A tyrosine on a target helix, with a phenylalanine and a leucine close by, is the landmark of this binding site. The target is a bacteriocin immunity protein from Enterococcus, and the binder is a nanobody (VHH) of 126 residues.

Target sequence: MDKESKQLVHALYNSLGSNHEENYVELKEVLMKVYKKLDKPINDDLVMSRLVNYIYFKNLTQKLKFTEEQNQIITKMNEIAKTAGVNNAYKGYLGSVSQFD

Starting nanobody: QVQLQESGGGLVQAGGSLRLSCAASGRTLSLYYMGWYRQAPGKEREFVATINRDGSAAYADSVKGRFTISRDNAKNTVYLQMNSLKPEDTAVYYCAAAPDLYYFVYPDRDNEGAYWGQGTQVTVSS

Computed backbone of the complex, before any changes:
């Protein structure tokens, strides 16, 4: 059984289907990069913090819209991200894809 | 305990400019996202702009190219330069600070981690 962070990333990726809209294609690329990072012994809450802030930024600027099911997945991702706390590593650049390289 | 105070609102002709300021007290906000939101009568509060702690910024599509957010961490202050104002920009403008963008997406939930100002009125006449 994969760890919860990987399961959530995988679930969100699958829920996007074959959507070809530019912002959704970009999100799928970001999710793939994060999924690979989570295979390593790393600090999941920092990686998830950057991921959820990327997602919320895209939602806030209306580039991405999510179903209720997808929002539930993202909320669970944010629960992991919050364990990074106020002293967490830099939460990344707004909307940057390269922060996940 | 953080307190945010907006200033710089007022009445302006369409095509004009205004600069809003938001001074924070009680805590240094250098690690926070700062942002501006607006609410017109009978409408929901709408995102305008946000600025990350490193100074990178993002804008709602309706204001992109006309508005510029900036911050001065030494003065614990965030600014919104509003150019080419339109009547549809008329609203109460709120300053906000939060440790992550979750609090801006869900402003009505248990948001003890986010701070909001009292608002400043901007009115753009045709």
């Amino acid at each position: 059984m994969d760890k919860e962070s990987k399961q959530l990333v995988h679930a969100l990726y699958n829920s996007l289907g074959s959507n070809h809209e530019e912002n959704y294609v970009e999100l799928k690329e970001v999710l793939m990069k994060v999924y690979k990072k989570l295979d390593k012994p790393i600090n999941d809450d920092l990686v998830m913090s950057r991921l959820v802030n990327y997602i919320y930024f895209k939602n806030l600027t209306q580039k991405l819209k999510f179903t209720e099911e997808q929002n539930q997945i993202i909320t669970k991702m944010n629960e992991i991200a919050k364990t990074a706390g106020v002293n967490n590593a830099y939460k990344g650049y707004l909307g940057s894809v390269s922060q996940f390289d | 305990q953080v307190q945010l105070q907006e200033s710089g609102g007022g009445l302006v002709q369409a095509g004009g400019s205004l600069r809003l300021s938001c001074a924070a007290s009680g805590r240094t906000l250098s690690l926070y996202y700062m942002g501006w939101y607006r609410q017109a009568p009978g409408k929901e509060r709408e995102f305008v702009a946000t600025i990350n702690r490193d100074g990178s910024a993002a804008y709602a599509d309706s204001v992109k190219g006309r508005f510029t957010i900036s911050r001065d961490n030494a003065k614990n202050t965030v600014y919104l330069q509003m150019n080419s104002l339109k009547p549809e920009d008329t609203a109460v403008y709120y300053c906000a600070a939060a440790p992550d963008l979750y609090y801006f997406v869900y402003p009505d939930r248990d948001n003890e981690g986010a701070y909001w100002g009292q608002g400043t009125q901007v009115t753009v006449s045709s």

All structures and outcomes here are model predictions, so experiments might show something different. Residues are numbered sequentially along each chain, not by an antibody scheme.

In the starting design, the nanobody's third binding loop, CDR3, covers that tyrosine, Tyr56, and its target neighbours Phe57 and Leu60. CDR1 and CDR2 meet a target loop carrying Tyr90 and Leu94, while the framework touches the target's Leu60, Thr61 and Lys63. Each mutant is built on and compared with the reference, the best design so far, which is initially the starting nanobody.

## Mutant 1: L31N

Leu31 in CDR1, which has no stable contact with the target, becomes a polar asparagine. The substitution is predicted to be tolerated but brings no gain, so the reference stays. Asn31 finds no lasting partner either, which probably explains the indifference.

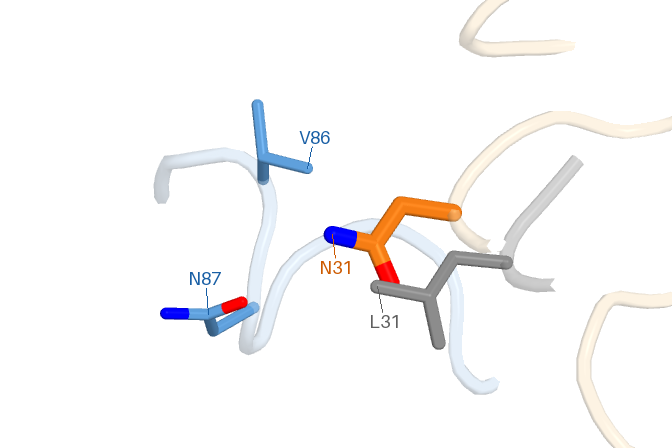
L31N near target Val86 and Asn87, with the old side chain gray, the new one orange and target residues blue. The close-ups each come from a single predicted structure, whose polar contacts are dashed; only those that persist from model to model count as bonds in the text.

## Mutant 2: Y102L

Tyr102 in CDR3 rests against the target's Tyr56, and leucine replaces its ring with a branched hydrocarbon. Predicted affinity is lower than for the reference. The mutant has no reliable placement on the target, so its contacts cannot be read. One inference is that hydrophobicity alone does not replace the fit between two tyrosines.

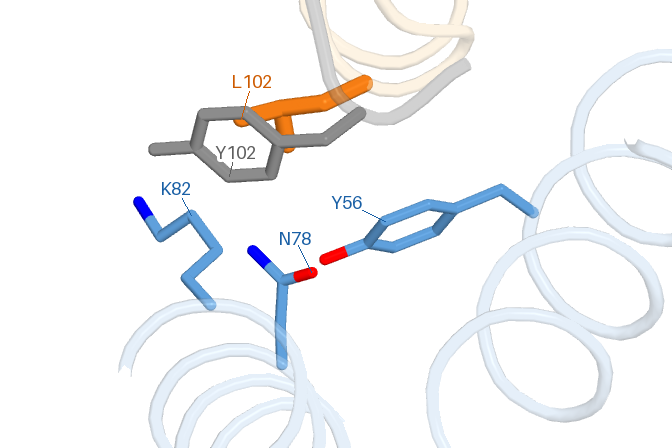
Y102L with target Tyr56, Asn78 and Lys82.

## Mutant 3: L101K

Lysine replaces CDR3's Leu101, which lies against target Phe57 and makes a backbone hydrogen bond to target Asn53. This is expected to hurt badly. No dependable binding geometry emerges, but burying a charge beside a phenylalanine would be costly, since lysine must shed water to enter such a spot.

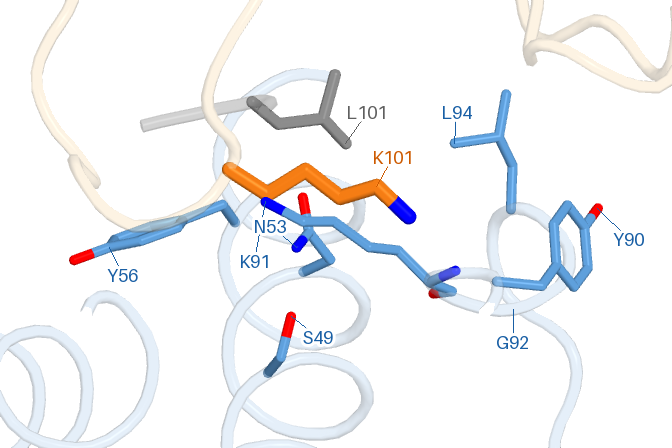
L101K laid onto the reference's pose, with target residues including Asn53, Tyr56 and Leu94.

## Mutant 4: Y102R+V105A

Two CDR3 residues change together: Tyr102, which touches target Tyr56, and Val105, which touches both Tyr56 and Leu60. The mutant scores below the reference, and its position on the target is uncertain. Arginine brings charge and alanine removes hydrophobic bulk. Either could loosen the packing on the helix, and this pair alone cannot separate them.

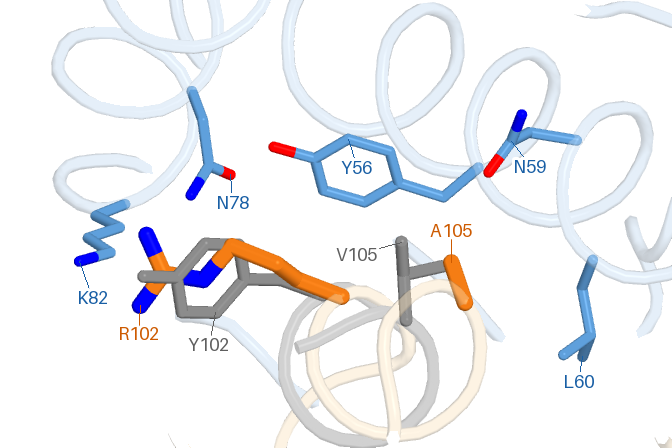
Y102R+V105A with target residues including Tyr56, Asn59 and Leu60.

## Mutant 5: R53Y

Arg53 in CDR2 leans on the target's Tyr90 and is exchanged for tyrosine. Predicted affinity is essentially unchanged, and the substitution is not kept. The new ring only grazes target Asn88, Ala89 and Gly92, suggesting that neither the arginine's charge nor its contact with Tyr90 is essential here.

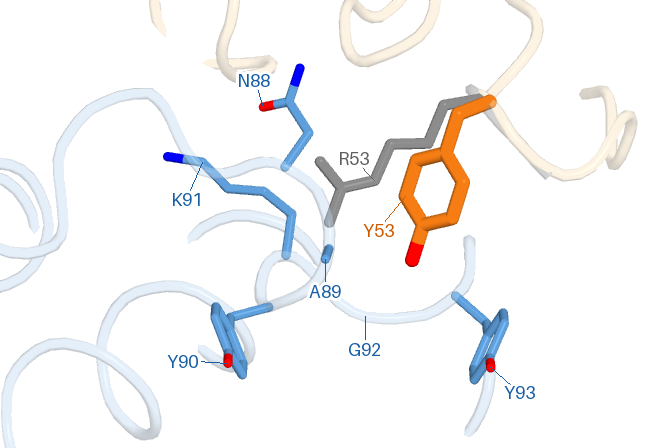
R53Y beside the target loop from Asn88 to Tyr93.

## Mutant 6: Y102T

Threonine takes the place of CDR3's Tyr102, keeping a hydroxyl group but removing the ring that meets target Tyr56. The change is predicted to be damaging. The modelled complex is too uncertain to inspect, though the result agrees with Y102L: a smaller side chain, polar or not, seems unable to stand in for tyrosine.

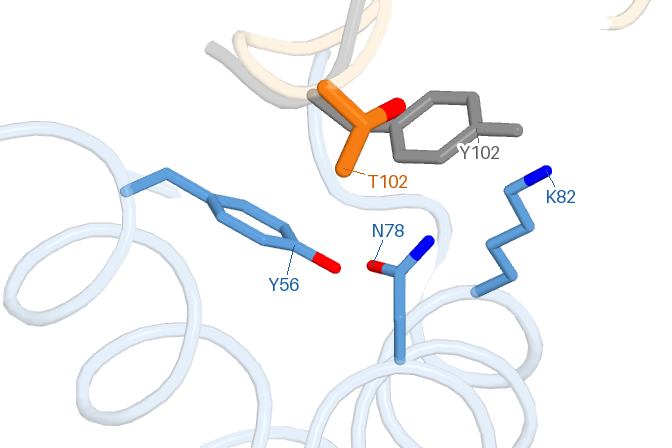
Y102T near target Tyr56, Asn78 and Lys82.

## Mutant 7: N52M

Asn52 in CDR2 sits against target Leu94 and becomes the longer, nonpolar methionine. The mutant scores far below the reference, with no trustworthy pose. A hydrophobic neighbour does not guarantee room for a hydrophobic replacement. Methionine may crowd the target loop, or the amide's capacity for hydrogen bonding may be missed.

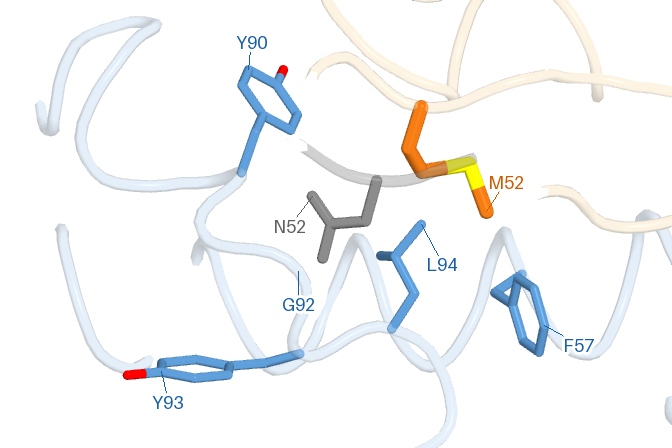
N52M with target Phe57, Tyr90, Gly92, Tyr93 and Leu94.

## Mutant 8: Y102R

Arginine now replaces Tyr102, the CDR3 partner of target Tyr56, with Val105 left intact. This is expected to hurt, and the binding geometry is unresolved. Y102R is therefore enough to cause a loss without V105A, whose own effect remains unknown. Arginine's flat charged group can stack on rings, but apparently makes a poor substitute for tyrosine here.

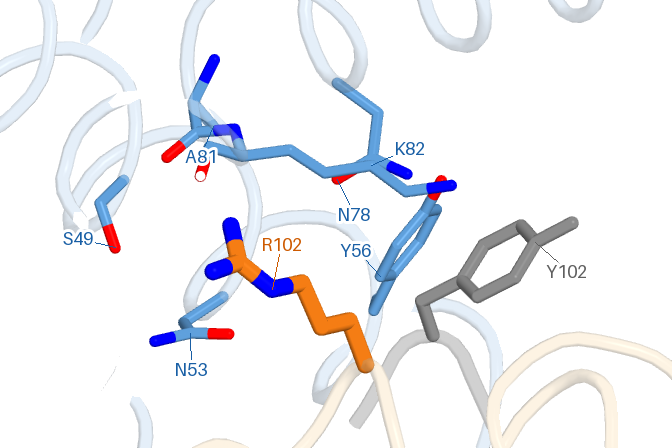
Y102R with target residues including Asn53, Tyr56, Asn78 and Lys82.

## Mutant 9: D54G

Asp54 in CDR2 only brushes target Tyr90 and Tyr93, and glycine removes its side chain altogether. The mutant scores level with the reference and is set aside. Gly54 lightly touches target Lys91, while the binder's Asn52 gains packing against that lysine and a hydrogen bond to its backbone. The binder's Arg53 loses its contact with Tyr90, so gains and losses may cancel.

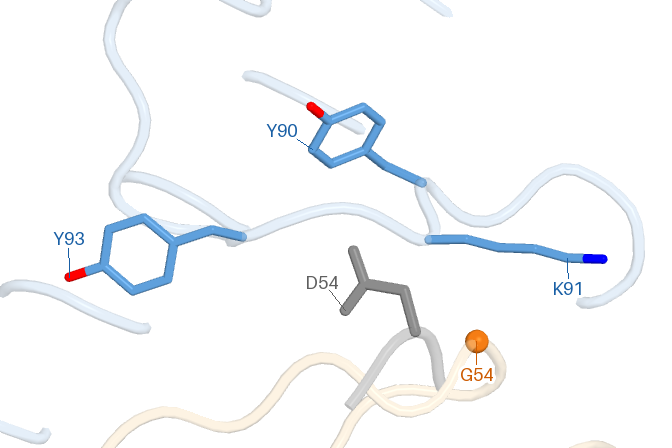
D54G beside target Tyr90, Lys91 and Tyr93.

## Mutant 10: Y59F+L101I

CDR2's Tyr59, in marginal contact with target Thr61, loses its hydroxyl. CDR3's Leu101, which engages target Asn53 and Phe57, becomes its isomer isoleucine. Predicted affinity is lower, and no new contacts can be assigned with confidence. Branching closer to the backbone might disturb the fit at position 101, but neither substitution is tested alone.

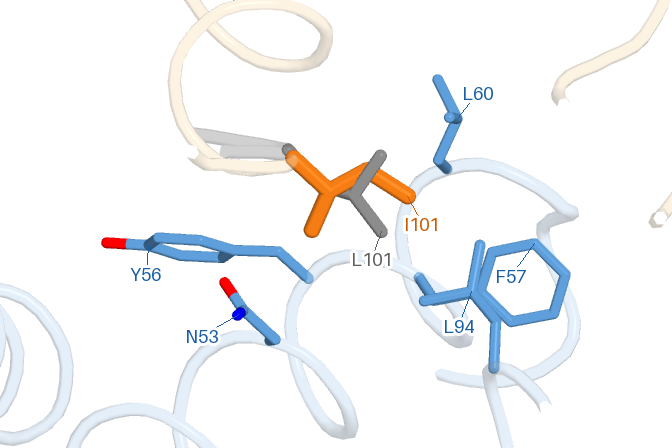
L101I with target Asn53, Tyr56, Phe57, Leu60 and Leu94.

## Mutant 11: A58F+Y102W

Both substitutions add bulk, at CDR2's Ala58 against target Phe57 and at CDR3's Tyr102 against target Tyr56. Together they are predicted to be severely damaging, and the nanobody finds no convincing placement. Crowding at the helix is plausible, although the pair does not reveal whether tryptophan alone would fit.

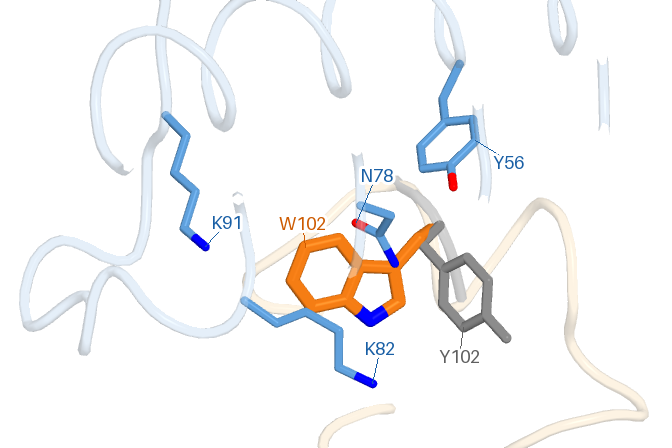
Y102W with target Tyr56, Asn78, Lys82 and Lys91.

## Mutant 12: Y59H

Histidine replaces Tyr59, the CDR2 residue that just reaches target Thr61. The change is expected neither to help nor to hurt, and the reference stands. His59 keeps the same glancing contact, consistent with a peripheral position that can accept a smaller ring.

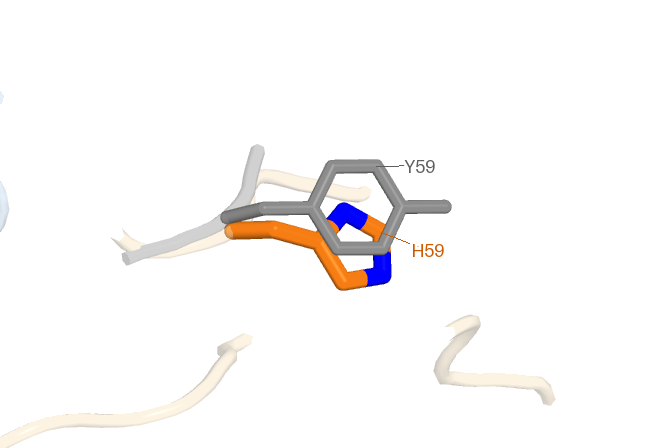
Y59H, with no target residue near enough to be drawn.

## Mutant 13: A58G+Y106N

CDR2's Ala58, which touches target Phe57, shrinks to glycine, and CDR3's Tyr106, which touches target Tyr56, becomes asparagine. The pair is predicted to be tolerated, without a gain, and is not carried forward. Gly58 skims target Phe57 and Leu94, the binder's Thr50 now settles against Phe57, and Asn106 has no persistent partner. Both substitutions may be neutral, or one may offset the other.

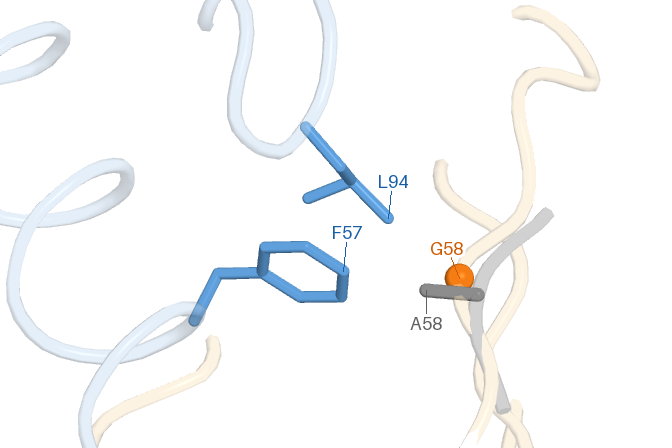
A58G beside target Phe57 and Leu94.

## Mutant 14: Y33T+Y106I

Two binder tyrosines are replaced: Tyr33 in CDR1, which lies on target Leu94, and Tyr106 in CDR3, which lies on target Tyr56. The mutant scores below the reference and lacks a well-defined pose. Since the previous mutant loses Tyr106 at no net cost, suspicion falls on Y33T, but isoleucine could carry its own penalty.

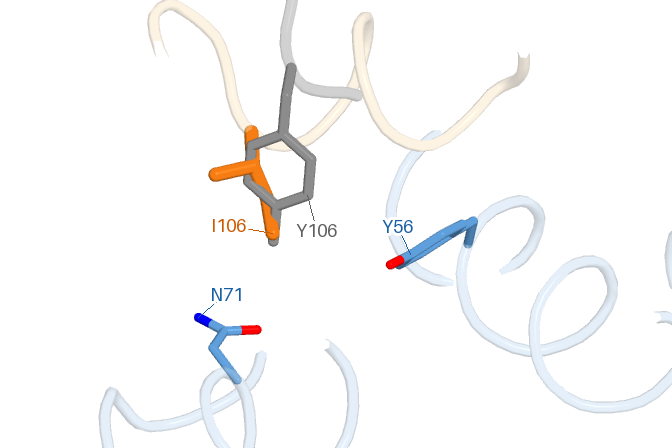
Y106I near target Tyr56 and Asn71.

## Mutant 15: Y33S+Y59W

Serine replaces CDR1's Tyr33 beside target Leu94, while tryptophan replaces CDR2's Tyr59 at the edge of target Thr61. The combination is expected to hurt. Its contacts cannot be established, but a second loss involving Tyr33 suggests that this ring matters. The bulky tryptophan remains an alternative explanation.

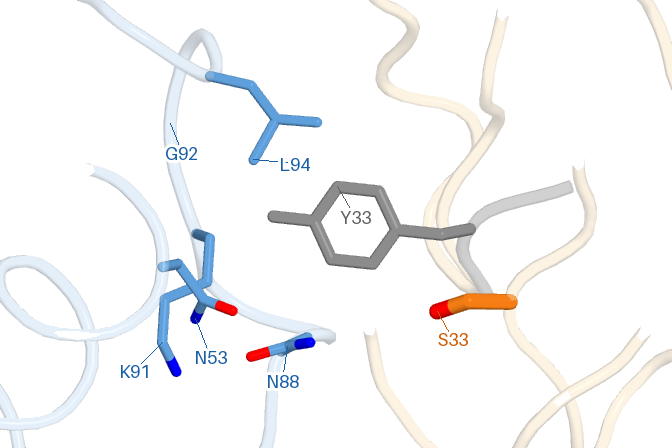
Y33S with target residues including Asn53, Lys91 and Leu94.

## Mutant 16: A58G+D100S

Glycine again replaces CDR2's Ala58, next to target Phe57. Serine replaces CDR3's Asp100, which forms a salt bridge with target Lys91. Predicted affinity is much higher, and this mutant becomes the reference.

Gly58 scarcely touches Phe57, while the binder's Thr50 gains contact with that ring. Ser100 lightly meets target Asn53 and Asn78, the salt bridge is gone, and the binder's Tyr106 leaves target Tyr56. Removing a methyl group may let CDR2 settle differently, and the aspartate may have cost more to strip of water than its salt bridge repaid. Mutant 13 also carries A58G, but with another partner, so neither substitution can take sole credit.

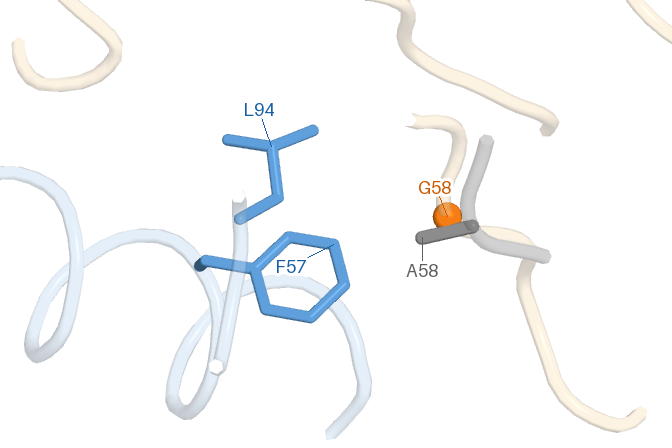
A58G with target Phe57 and Leu94.

## Mutant 17: N52S+L101V

In the new reference, CDR2's Asn52 touches target Leu94, and CDR3's Leu101 contacts target Phe57 and Leu60 while hydrogen bonding to Asn53. Shortening both side chains is predicted to be strongly damaging.

Ser52 still meets Leu94. Val101 keeps the backbone hydrogen bond and the Phe57 contact, but touches target Tyr56 instead of Leu60. Elsewhere in the binder, Phe104 also loses Leu60, Asp54 loses target Tyr93, and Tyr106 regains Tyr56. Poorer coverage of Leu60 is a plausible cause, though the two substitutions are not separated.

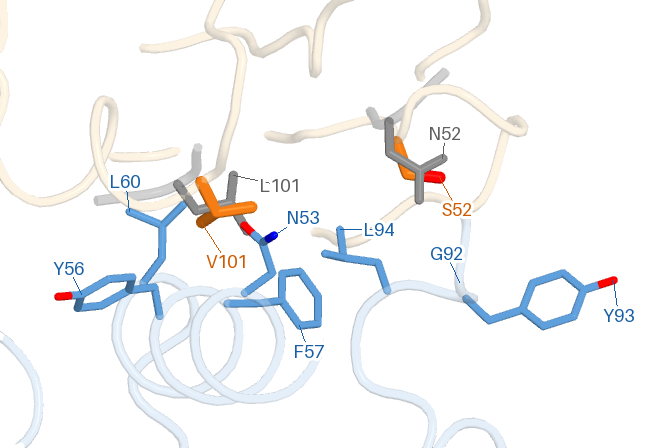
N52S+L101V with target residues including Asn53, Tyr56, Phe57, Leu60 and Leu94.

## Mutant 18: L31N

Asparagine again replaces Leu31 in CDR1, which in the current reference rests on target Val86 and makes a backbone hydrogen bond to target Tyr90. The substitution is predicted to be advantageous and joins A58G+D100S in the reference.

Asn31 hydrogen bonds to target Asn87. In CDR2, Arg53 gains contact with target Lys91, and Ser56 takes over from Asp54 against target Tyr93. The same substitution is neutral in mutant 1, so the intervening changes probably bring position 31 within reach of a polar partner.

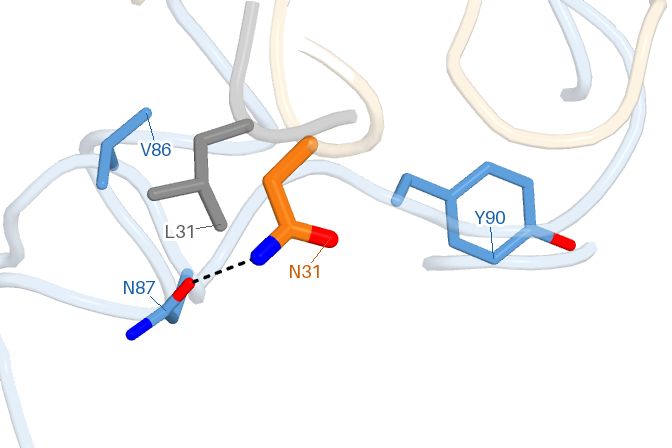
L31N with target Val86, Asn87 and Tyr90.

## Mutant 19: Y33H

CDR1's Tyr33 now spans target Asn53 and Leu94, and histidine offers a smaller, more polar ring. The mutant scores far below the reference. His33 lies against target Tyr90 instead, and new contacts from the binder's Leu101 to Asn53 and Tyr106 to target Tyr56 do not compensate. Tyrosine's reach between helix and loop seems important, in keeping with the paired losses involving threonine and serine.

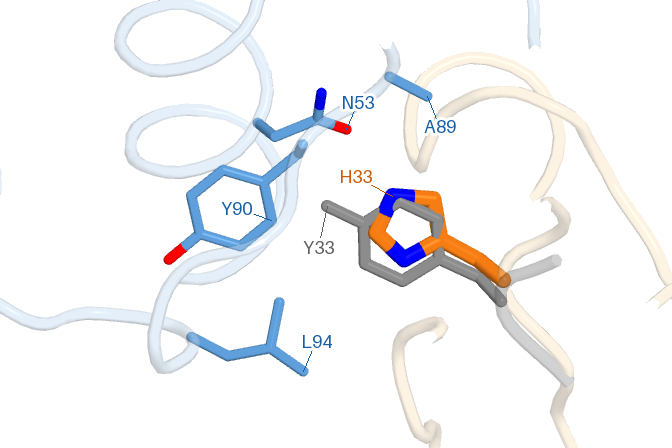
Y33H with target Asn53, Ala89, Tyr90 and Leu94.

## The resulting design

The best design is mutant 18, carrying L31N+A58G+D100S. It scores far above the starting nanobody, and its interface is predicted with confidence.

Final sequence: QVQLQESGGGLVQAGGSLRLSCAASGRTLSNYYMGWYRQAPGKEREFVATINRDGSAGYADSVKGRFTISRDNAKNTVYLQMNSLKPEDTAVYYCAAAPSLYYFVYPDRDNEGAYWGQGTQVTVSS

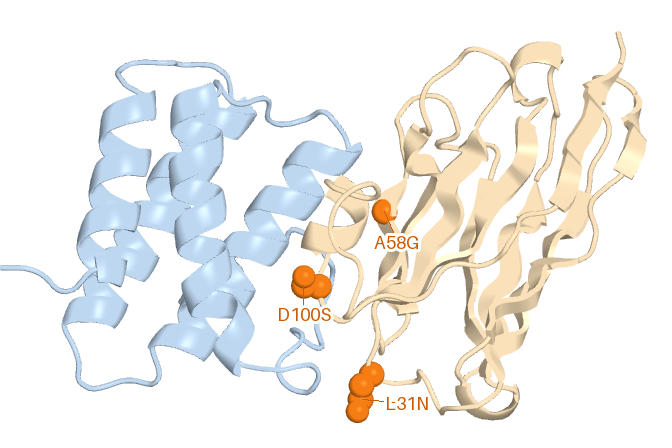
The whole final complex, with the target pale blue, the binder pale orange and side chains that differ from the start as orange spheres.

## What this target wants

The predictions favor a closely fitted hydrophobic cover over the target's Tyr56, Phe57 and Leu60, supplied by the binder's Leu101, Tyr102, Phe104 and Val105, with Phe47 and Thr50 alongside. Tyrosine is preferred at position 102 over leucine, threonine or arginine, and every mutant that alters Leu101 fares worse. Against target Leu94, the favored partners are the long aromatic Tyr33 and the compact, polar Asn52, which in the final design also hydrogen bonds to the backbone of target Gly92.

Around this core, the predictions favor small, uncharged residues at binder positions 58 and 100, taken together, and in that setting an asparagine at 31 to reach target Asn87. Binder positions 53, 54 and 59 tolerate the single substitutions tried in the starting design, and Tyr106 appears dispensable. The changes to avoid are a lysine at 101, a methionine at 52, replacing the tyrosine at 33 or 102, and adding bulk at 58 and 102 together.